# Edits to an antibody Fv against mycoredoxin

The target was mycoredoxin from Actinomycetota: MADAPPVTVYWRPGCGFCSSLFRSLERSELDFDRVDIWQDEDAAAFVRSVANGNETVPTVQVGDVALVNPTGRDVLAALAEAS

Starting Fv, numbered sequentially along each chain: VH: QVQLQESGPGLVKPSETLSLTCTVSGGSSISDKYYWGWIRQPPGKGLEWIGSILPIIGDNYNPSLKSRVTISVDTSKNQFSLKMNSMTAADTAVYYCARDKRKLSGGNVIVHNPSFEYWGQGTLVTVSS VL: QSALTQPPSVSGAPGQRVAISCTGSSANFGKRNFIHWYQQLPRTAPKLLIYGNNKRPSGVPDRFSGSQSGTSASLVITGLQPEDEADYFCQSIDYRLVAEVFGTGTKVTVL

Predicted structure:
């Protein structure tokens, strides 16, 4: 099995959609990193670069693909396409 | 096969406005959810990104050119256009339009590293005098 | 907006290996960035040669390969052919500026 691309979830405190996504991804036993964009300006800049200047969260990076406000199903589908 | 073709004047006077149009054909539509870009190349020099647009999402411009550049879309003609104000001799270049692999898919999926997959043939724009 | 730095020229004999470097700042490299490469034959439009660091579009021979490490990327041509004589440009994004950035370009000469 080829190595899967890394998965990173960009989030911030108080984000309800982020909490829902975390629960979904954890149920799928997916390894992923979490990045709080309020504590990381470079991460916030990345999110703005893929969300038309907005700091929309959750935003998920799967390899060279970014998903803006995805569901867990969207993330798993993107991971399958990248493998 | 996707085809892009630039059209517009080859000669522009200093201080005037350049207007170029890119016509999209060959199995792709401007309403497809890709970023569409303009790139230029001064004679004998390298490539410079001018800006890109995905109509539903918005536009991004090279910061050094942003104050005088506008990219727009005409879906009825399957075209997108470049307007660049206050032209000078330094703006003499071949101008290319291109389709970016960066796209919106499934409503919210973006390929986040831009790479221009399809290019027009290029059109030379000379700023005289 | 700084271009990515490439050597102005490299050369090799037919069959040899040449490598082209592409360097910049931390804004252009790393896990959030992917490097793309373009080939521009004389008097033609650029053609996408490598995307996503190391992926080849259909029709690009496997003698072209790419990689990224640190704040640098590399395009390697093995088995150099006369038709490879062209200009080569790398590309990345500066995500802080939301700006696409090309390299300065490298002329490959086949001796």
């Amino acid at each position: 099995m080829a190595d899967a691309p890394p998965v990173t979830v960009y989030w911030r405190p108080g984000c309800g959609f982020c909490s829902s996504l975390f629960r979904s991804l954890e149920r799928s036993e997916l390894d992923f990193d979490r990045v709080d964009i309020w504590q990381d300006e470079d991460a916030a800049a990345f999110v703005r670069s893929v969300a038309n200047g907005n700091e929309t969260v959750p935003t998920v990076q799967v390899g060279d693909v970014a998903l803006v406000n995805p569901t867990g199903r969207d993330v798993l589908a993107a991971l399958a396409e990248a493998s | 096969q996707v085809q892009l073709q630039e059209s517009g004047p080859g000669l522009v006077k200093p201080s005037e406005t350049l207007s170029l149009t890119c016509t999209v054909s060959g199995g792709s539509s401007i309403s497809d959810k890709y970023y569409w870009g303009w790139i230029r190349q001064p004679p004998g020099k390298g490539l410079e990104w001018i800006g890109s647009i995905l109509p539903i999402i918005g536009d991004n411009y090279n910061p050094s050119l942003k104050s005088r550049v506008t990219i727009s879309v005409d879906t009825s003609k399957n075209q997108f256009s470049l307007k660049m104000n206050s032209m000078t001799a330094a703006d003499t270049a071949v101008y290319y339009c291109a389709r970016d692999k960066r796209k919106l898919s499934g409503g919210n999926v973006i390929v986040h590293n831009p790479s221009f997959e399809y290019w027009g043939q290029g059109t030379l724009v000379t700023v005289s005098s | 907006q700084s271009a990515l730095t490439q050597p102005p020229s490299v050369s090799g004999a037919p069959g040899q290996r040449v490598a082209i470097s592409c360097t910049g700042s931390s804004a252009n490299f790393g896990k959030r960035n992917f490097i793309h490469w373009y080939q521009q034959l004389p008097r033609t439009a650029p053609k996408l040669l490598i995307y996503g660091n190391n992926k080849r579009p259909s029709g690009v021979p496997d003698r072209f390969s790419g990689s990224q490490s640190g704040t640098s990327a590399s395009l390697v041509i093995t088995g150099l052919q006369p038709e490879d004589e062209a200009d080569y440009f790398c590309q990345s994004i500066d995500y802080r500026l939301v700006a696409e950035v090309f390299g300065t370009g490298t002329k490959v000469t086949v001796l």

All structures and binding effects were predicted by computation, and none was measured experimentally.

## Trial 1: VH I110F

With VH I110F in place, predicted binding stayed about level. In CDR-H3, Ile110 had formed a backbone hydrogen bond with target Ala66, whereas Phe110 rested against target Val50. VH His112 also lost a hydrogen bond to the backbone of target Asp64. The new packing may have offset these losses. The starting Fv remained the working design.

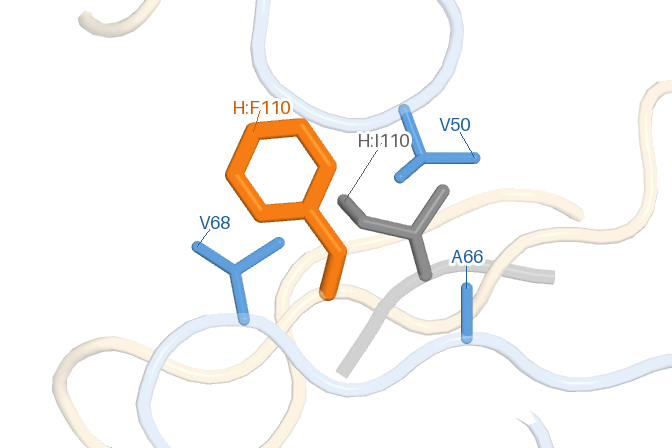
VH I110F near target Val50, Ala66 and Val68, with the old side chain gray, the new one orange and target residues blue. Only one of the repeated predictions is pictured each time, with dashes for its possible hydrogen bonds; the description keeps to bonds found in a majority of the models.

## Trial 2: VL R32K

Modelled binding after VL R32K moved downward relative to the working design. In CDR-L1, Arg32 had hydrogen-bonded to target Tyr10 and lain against Ala43 and Phe46. Lysine kept only the Phe46 contact, and VH Asn108 and Ile110 lost their hydrogen bonds to the target backbone. Positive charge alone apparently could not replace arginine's longer reach and flat guanidinium group. The edit was discarded.

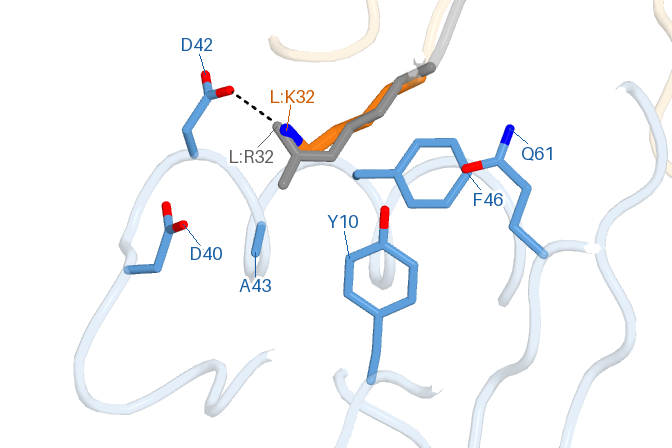
VL R32K beside target Tyr10, Asp40, Ala43 and Phe46.

## Trial 3: VH G58R, VH I110F and VL V98N

Together, VH G58R, VH I110F and VL V98N produced tighter predicted binding. In CDR-H2, where glycine had made no lasting contact, Arg58 hydrogen-bonded to the backbone of target Val50 and lay against Asn52. VH Phe110 this time kept the backbone bond with target Ala66 and added packing against Val68. In CDR-L3, Asn98 touched target Ser49, as valine had. Arg58 was a plausible contributor, although its effect was not isolated. All three edits were carried forward.

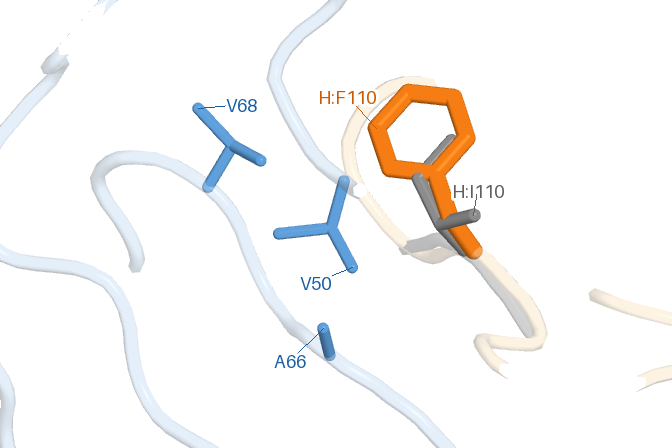
VH I110F with target Val50, Ala66 and Val68.

## Trial 4: VL R32Y

The VL R32Y variant was predicted to bind far more weakly than the working design. By this stage, Arg32 also formed a salt bridge with target Asp40. Tyrosine packed broadly against target Tyr10, Asp42, Ala43 and Phe46 and hydrogen-bonded to Asp40 and, through its backbone, Gln61. However, the salt bridge and the Tyr10 hydrogen bond disappeared, and VH His112 left target Val50. Extra packing seemed a poor substitute for arginine's polar interactions, and the edit was dropped.

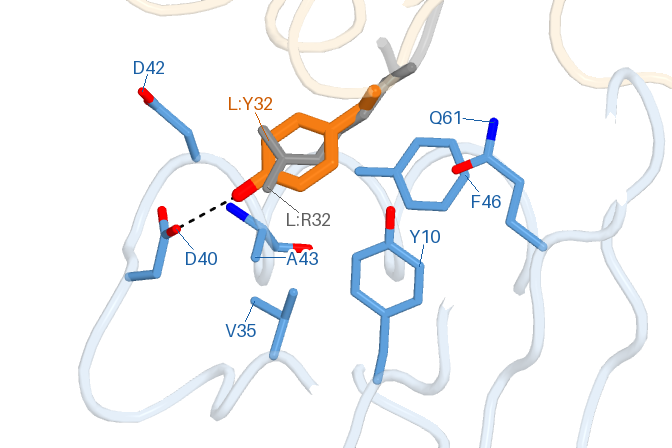
VL R32Y among target Tyr10, Asp40, Asp42, Phe46 and Gln61.

## Trial 5: VH H112V

The computed binding outcome for VH H112V was a gain over the working design. Histidine at this CDR-H3 position had contacted target Phe46 and Val50. Valine retained Phe46 and the backbone hydrogen bond with target Asp64, while exchanging Val50 for packing against Asp64 and Val65. A compact, β-branched side chain probably suited this site between a target helix and strand. The edit was kept.

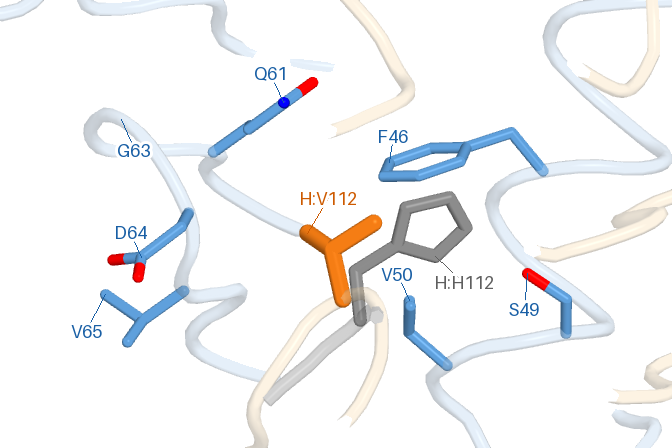
VH H112V near target Phe46, Val50, Asp64 and Val65.

## Trial 6: VH F110L

Given VH F110L, binding was expected to diminish. Leucine preserved the backbone bond with target Ala66 but leaned on Val50 instead of Val68. A new hydrogen bond from VH Arg58 to the backbone of target Ser49 did not make up the difference, suggesting that the ring's contact with Val68 was useful in this background. Phe110 stayed.

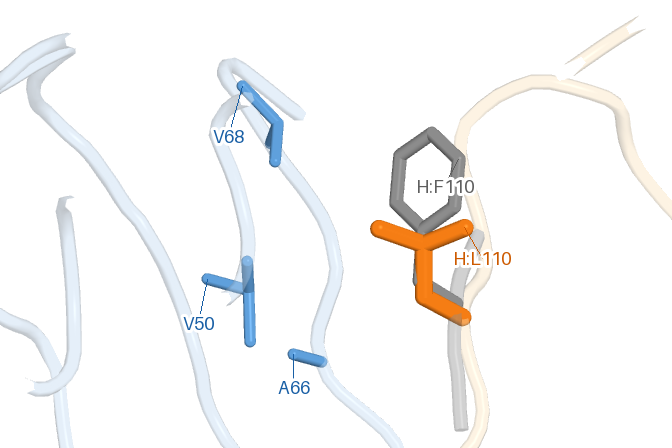
VH F110L beside target Val50, Ala66 and Val68.

## Trial 7: VH K103Y and VL R32I

With VH K103Y and VL R32I in place, predicted binding fell sharply. Neither residue at CDR-H3 position 103 engaged the target consistently. VL Ile32 touched only target Phe46, giving up Tyr10, Asp40 and Ala43. VL Lys31 lost its backbone bond to target Gln61, while VL Arg96 gained contact with target Glu41. Removing Arg32 was the likelier cause, though the edits were not separated. Neither was kept.

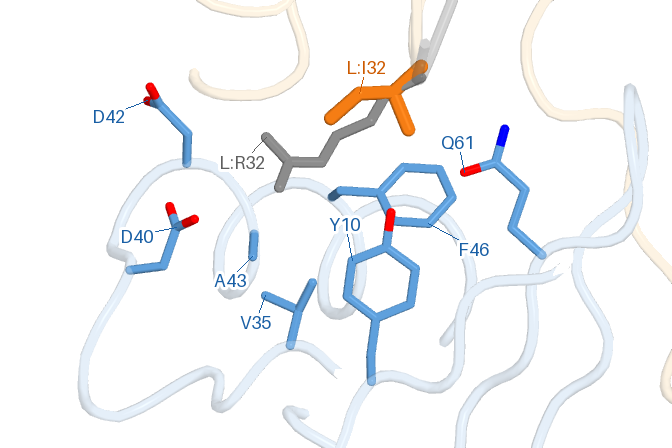
VL R32I with target Tyr10, Asp40, Ala43 and Phe46.

## Trial 8: VL F34W

Modelled binding after VL F34W moved neither clearly up nor down. Tryptophan at this CDR-L1 position covered target Gly63 and Asp64, as phenylalanine had, and added a hydrogen bond to the Gly63 backbone. That bond may have merely replaced one with water. The working design was unchanged.

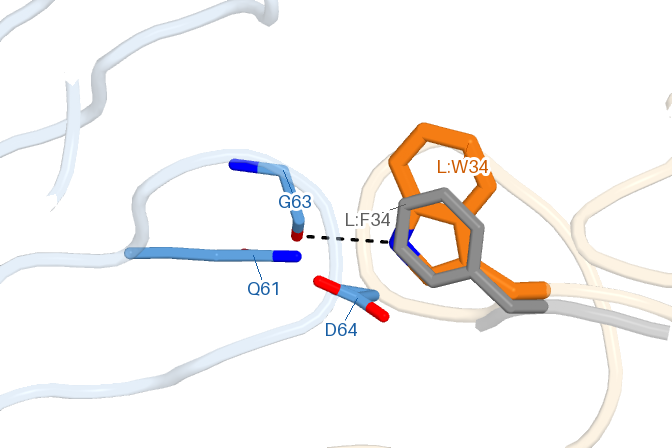
VL F34W next to target Gln61, Gly63 and Asp64.

## Trial 9: VL F34W and VL Y95F

Combining VL F34W with VL Y95F produced essentially unaltered predicted binding. Trp34 repeated its contacts from the previous trial. In CDR-L3, Phe95 stayed against target Ala45 and Phe46 but lacked tyrosine's contact with Asp42, suggesting that the hydroxyl contributed little here. Neither edit was adopted.

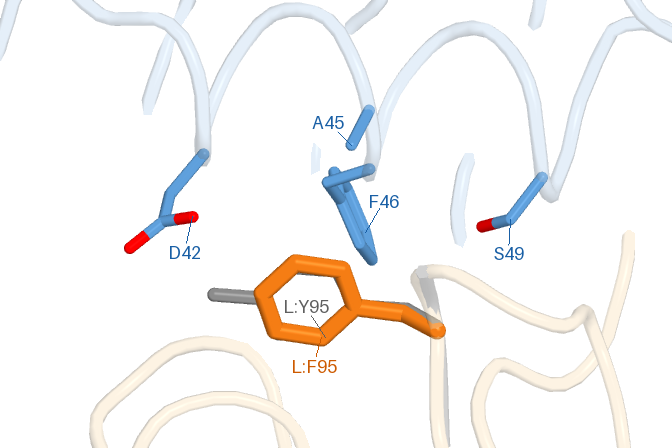
VL Y95F beside target Asp42, Ala45 and Phe46.

## Trial 10: VH R102K and VL N98R

The variant carrying VH R102K and VL N98R was predicted to bind more strongly than the working design. In CDR-H3, Lys102 preserved the salt bridge with target Asp64 and added contact with Val65. VL Arg98 reached beyond target Ser49 to Asn52 and Gly53, hydrogen-bonding to Asn52, while VL Tyr95 lost contact with target Asp42. Either edit, or both, could have supplied the gain, and both were carried forward.

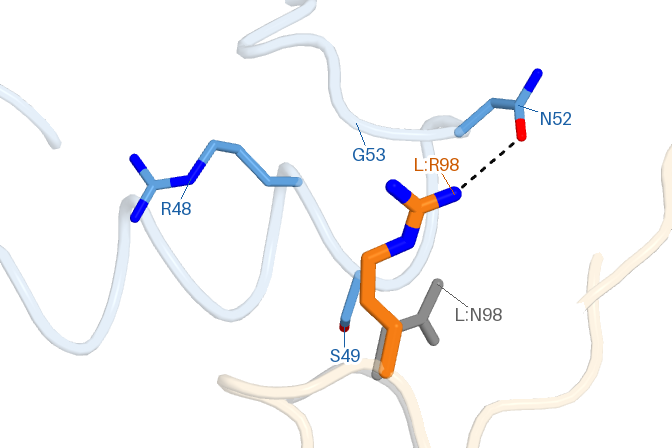
VL N98R near target Ser49, Asn52 and Gly53.

## Trial 11: VH V112P and VL R98N

The computed outcome for VH V112P with VL R98N was little change in binding. Proline, which has no amide hydrogen, lost the backbone bond with target Asp64 but packed against Phe46, Val50 and Val65. VL Asn98 gave up target Asn52 and Gly53 and hydrogen-bonded to the Ser49 backbone. The bond to target Gln61 passed from VL Lys31 to Arg32. These exchanges may have balanced out, and neither edit was retained.

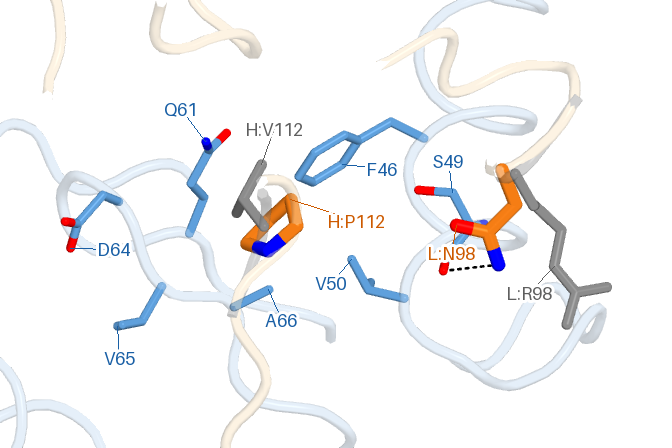
VH V112P and VL R98N with target Phe46, Ser49, Val50, Asp64 and Val65.

## Trial 12: VH N108S and VH F110V

Given VH N108S and VH F110V, weaker binding was expected. In CDR-H3, Ser108 kept the backbone pairing with target Val68 but lacked asparagine's side-chain hydrogen bond to it. VH Val110 packed against target Val50 and Ala66 instead of Val68. Elsewhere, VH Lys102 and Val109 gained packing, while VH Arg58 lost target Asn52 and VL Lys31 lost target Gln61. A looser hold on Val68 was a plausible explanation. Both edits were discarded.

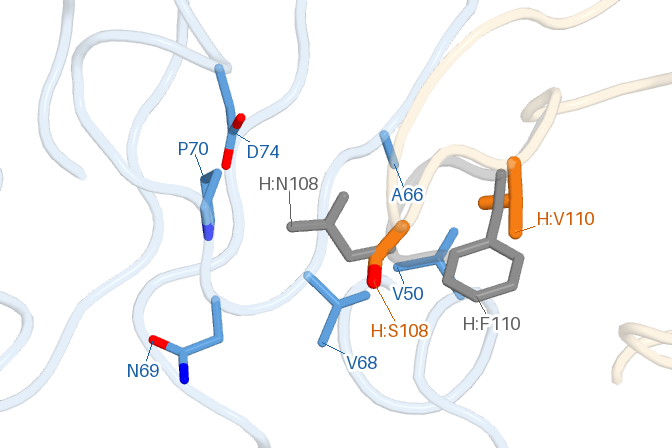
VH N108S and F110V near target Val50, Ala66 and Val68.

## Trial 13: VH V112L and VL R98L

With VH V112L and VL R98L in place, predicted binding dropped steeply. Leu112 kept valine's contacts and added target Gln61, whereas Leu98 retained only target Ser49. VH Val109 gained target Leu67, but VH Arg58 lost Asn52. Reduced contact with Asn52 or a poorer fit of leucine at VH 112 may have contributed, though the contacts did not explain so large a fall. Neither edit was kept.

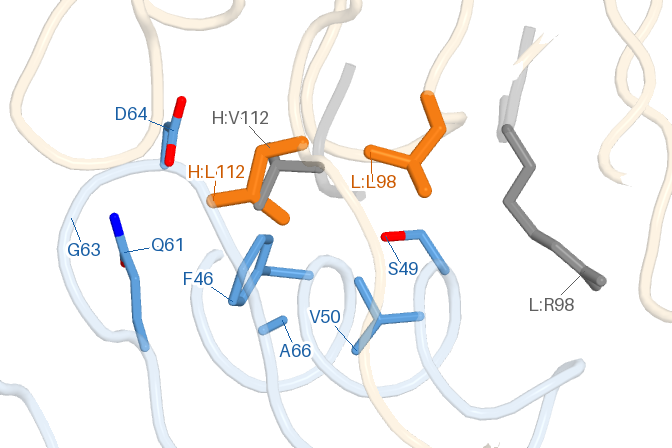
VH V112L and VL R98L among target Phe46, Ser49, Gln61 and Asp64.

## Trial 14: VH R58A, VH V111R and VL R32D

Modelled binding after VH R58A, VH V111R and VL R32D moved downward. Ala58 lost the bond to target Val50 and only grazed Asn52, while Arg111 in CDR-H3 turned a marginal contact with target Asp64 into a salt bridge. VL Asp32 lost all of arginine's contacts and took over the backbone bond to target Gln61 from VL Lys31. Losing Arg58 and Arg32, with a carboxylate now near target Asp40, probably outweighed the new salt bridge. The edits were dropped.

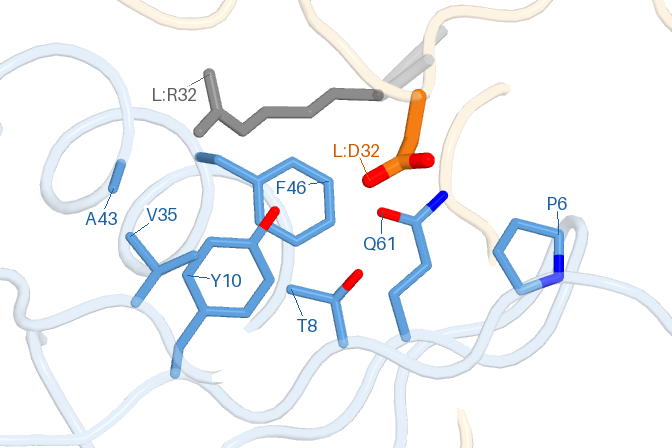
VL R32D beside target Tyr10, Ala43, Phe46 and Gln61.

## Trial 15: VH F110W, VL F34R and VL R98L

Together, VH F110W, VL F34R and VL R98L produced weaker predicted binding. Trp110 spanned target Val50 and Val68, but VH Asn108 lost its side-chain bond to Val68. VL Arg34 hydrogen-bonded to target Gly63 and formed a salt bridge with Asp64, while VH Lys102 left target Asp64 and Val65 for Glu81, suggesting competition between the two cations. VL Leu98 again lacked contact with target Asn52 and Gly53. No single cause could be assigned, and none of the edits was adopted.

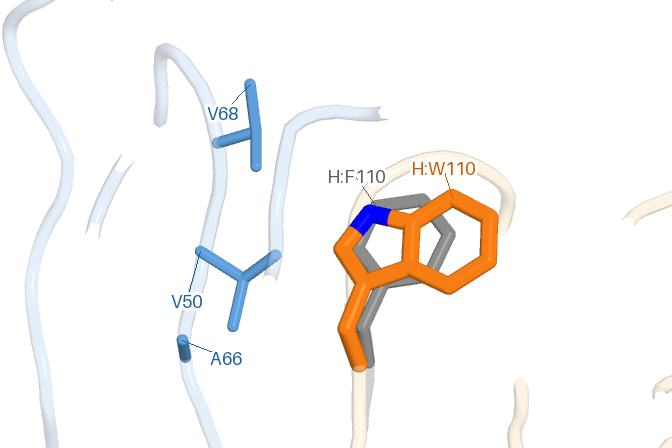
VH F110W with target Val50, Ala66 and Val68.

## The resulting design

The best design overall arose in trial 10 and carried VH G58R, R102K, I110F and H112V with VL V98R. It was predicted to bind far better than the starting Fv, and its interface was modelled with confidence.

Its sequence was: VH: QVQLQESGPGLVKPSETLSLTCTVSGGSSISDKYYWGWIRQPPGKGLEWIGSILPIIRDNYNPSLKSRVTISVDTSKNQFSLKMNSMTAADTAVYYCARDKKKLSGGNVFVVNPSFEYWGQGTLVTVSS VL: QSALTQPPSVSGAPGQRVAISCTGSSANFGKRNFIHWYQQLPRTAPKLLIYGNNKRPSGVPDRFSGSQSGTSASLVITGLQPEDEADYFCQSIDYRLRAEVFGTGTKVTVL

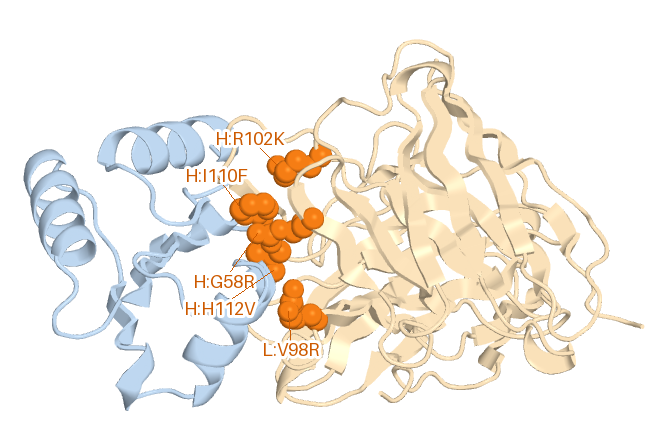
The whole final complex, with the target pale blue, the Fv pale orange and side chains that differ from the start as orange spheres.

## What the predictions favored

The clearest preference was for arginine at VL 32, which joined target Tyr10, Asp40, Ala43 and Phe46. CDR-H3 carried much of the remaining interface, with VH 108, 110 and 112 pairing through their backbones with target Val68, Ala66 and Asp64. The predictions favored phenylalanine over leucine at VH 110 and compact valine over histidine at VH 112, where proline was tolerated in one combination.

Combined edits gave less direct support to asparagine at VH 108, lysine at VH 102 beside target Asp64, and arginines at VH 58 and VL 98 reaching target Asn52, although asparagine also appeared workable at VL 98. Aromatic rings at VL 34 and 95 covered target Gly63–Asp64 and Ala45–Phe46, respectively, and tolerated conservative exchanges.

The predictions argued most firmly against replacing VL Arg32, even with lysine. More tentatively, they disfavored leucine at VL 98, shortening VH 108 and 110 together, and crowding further positive charge around target Asp64.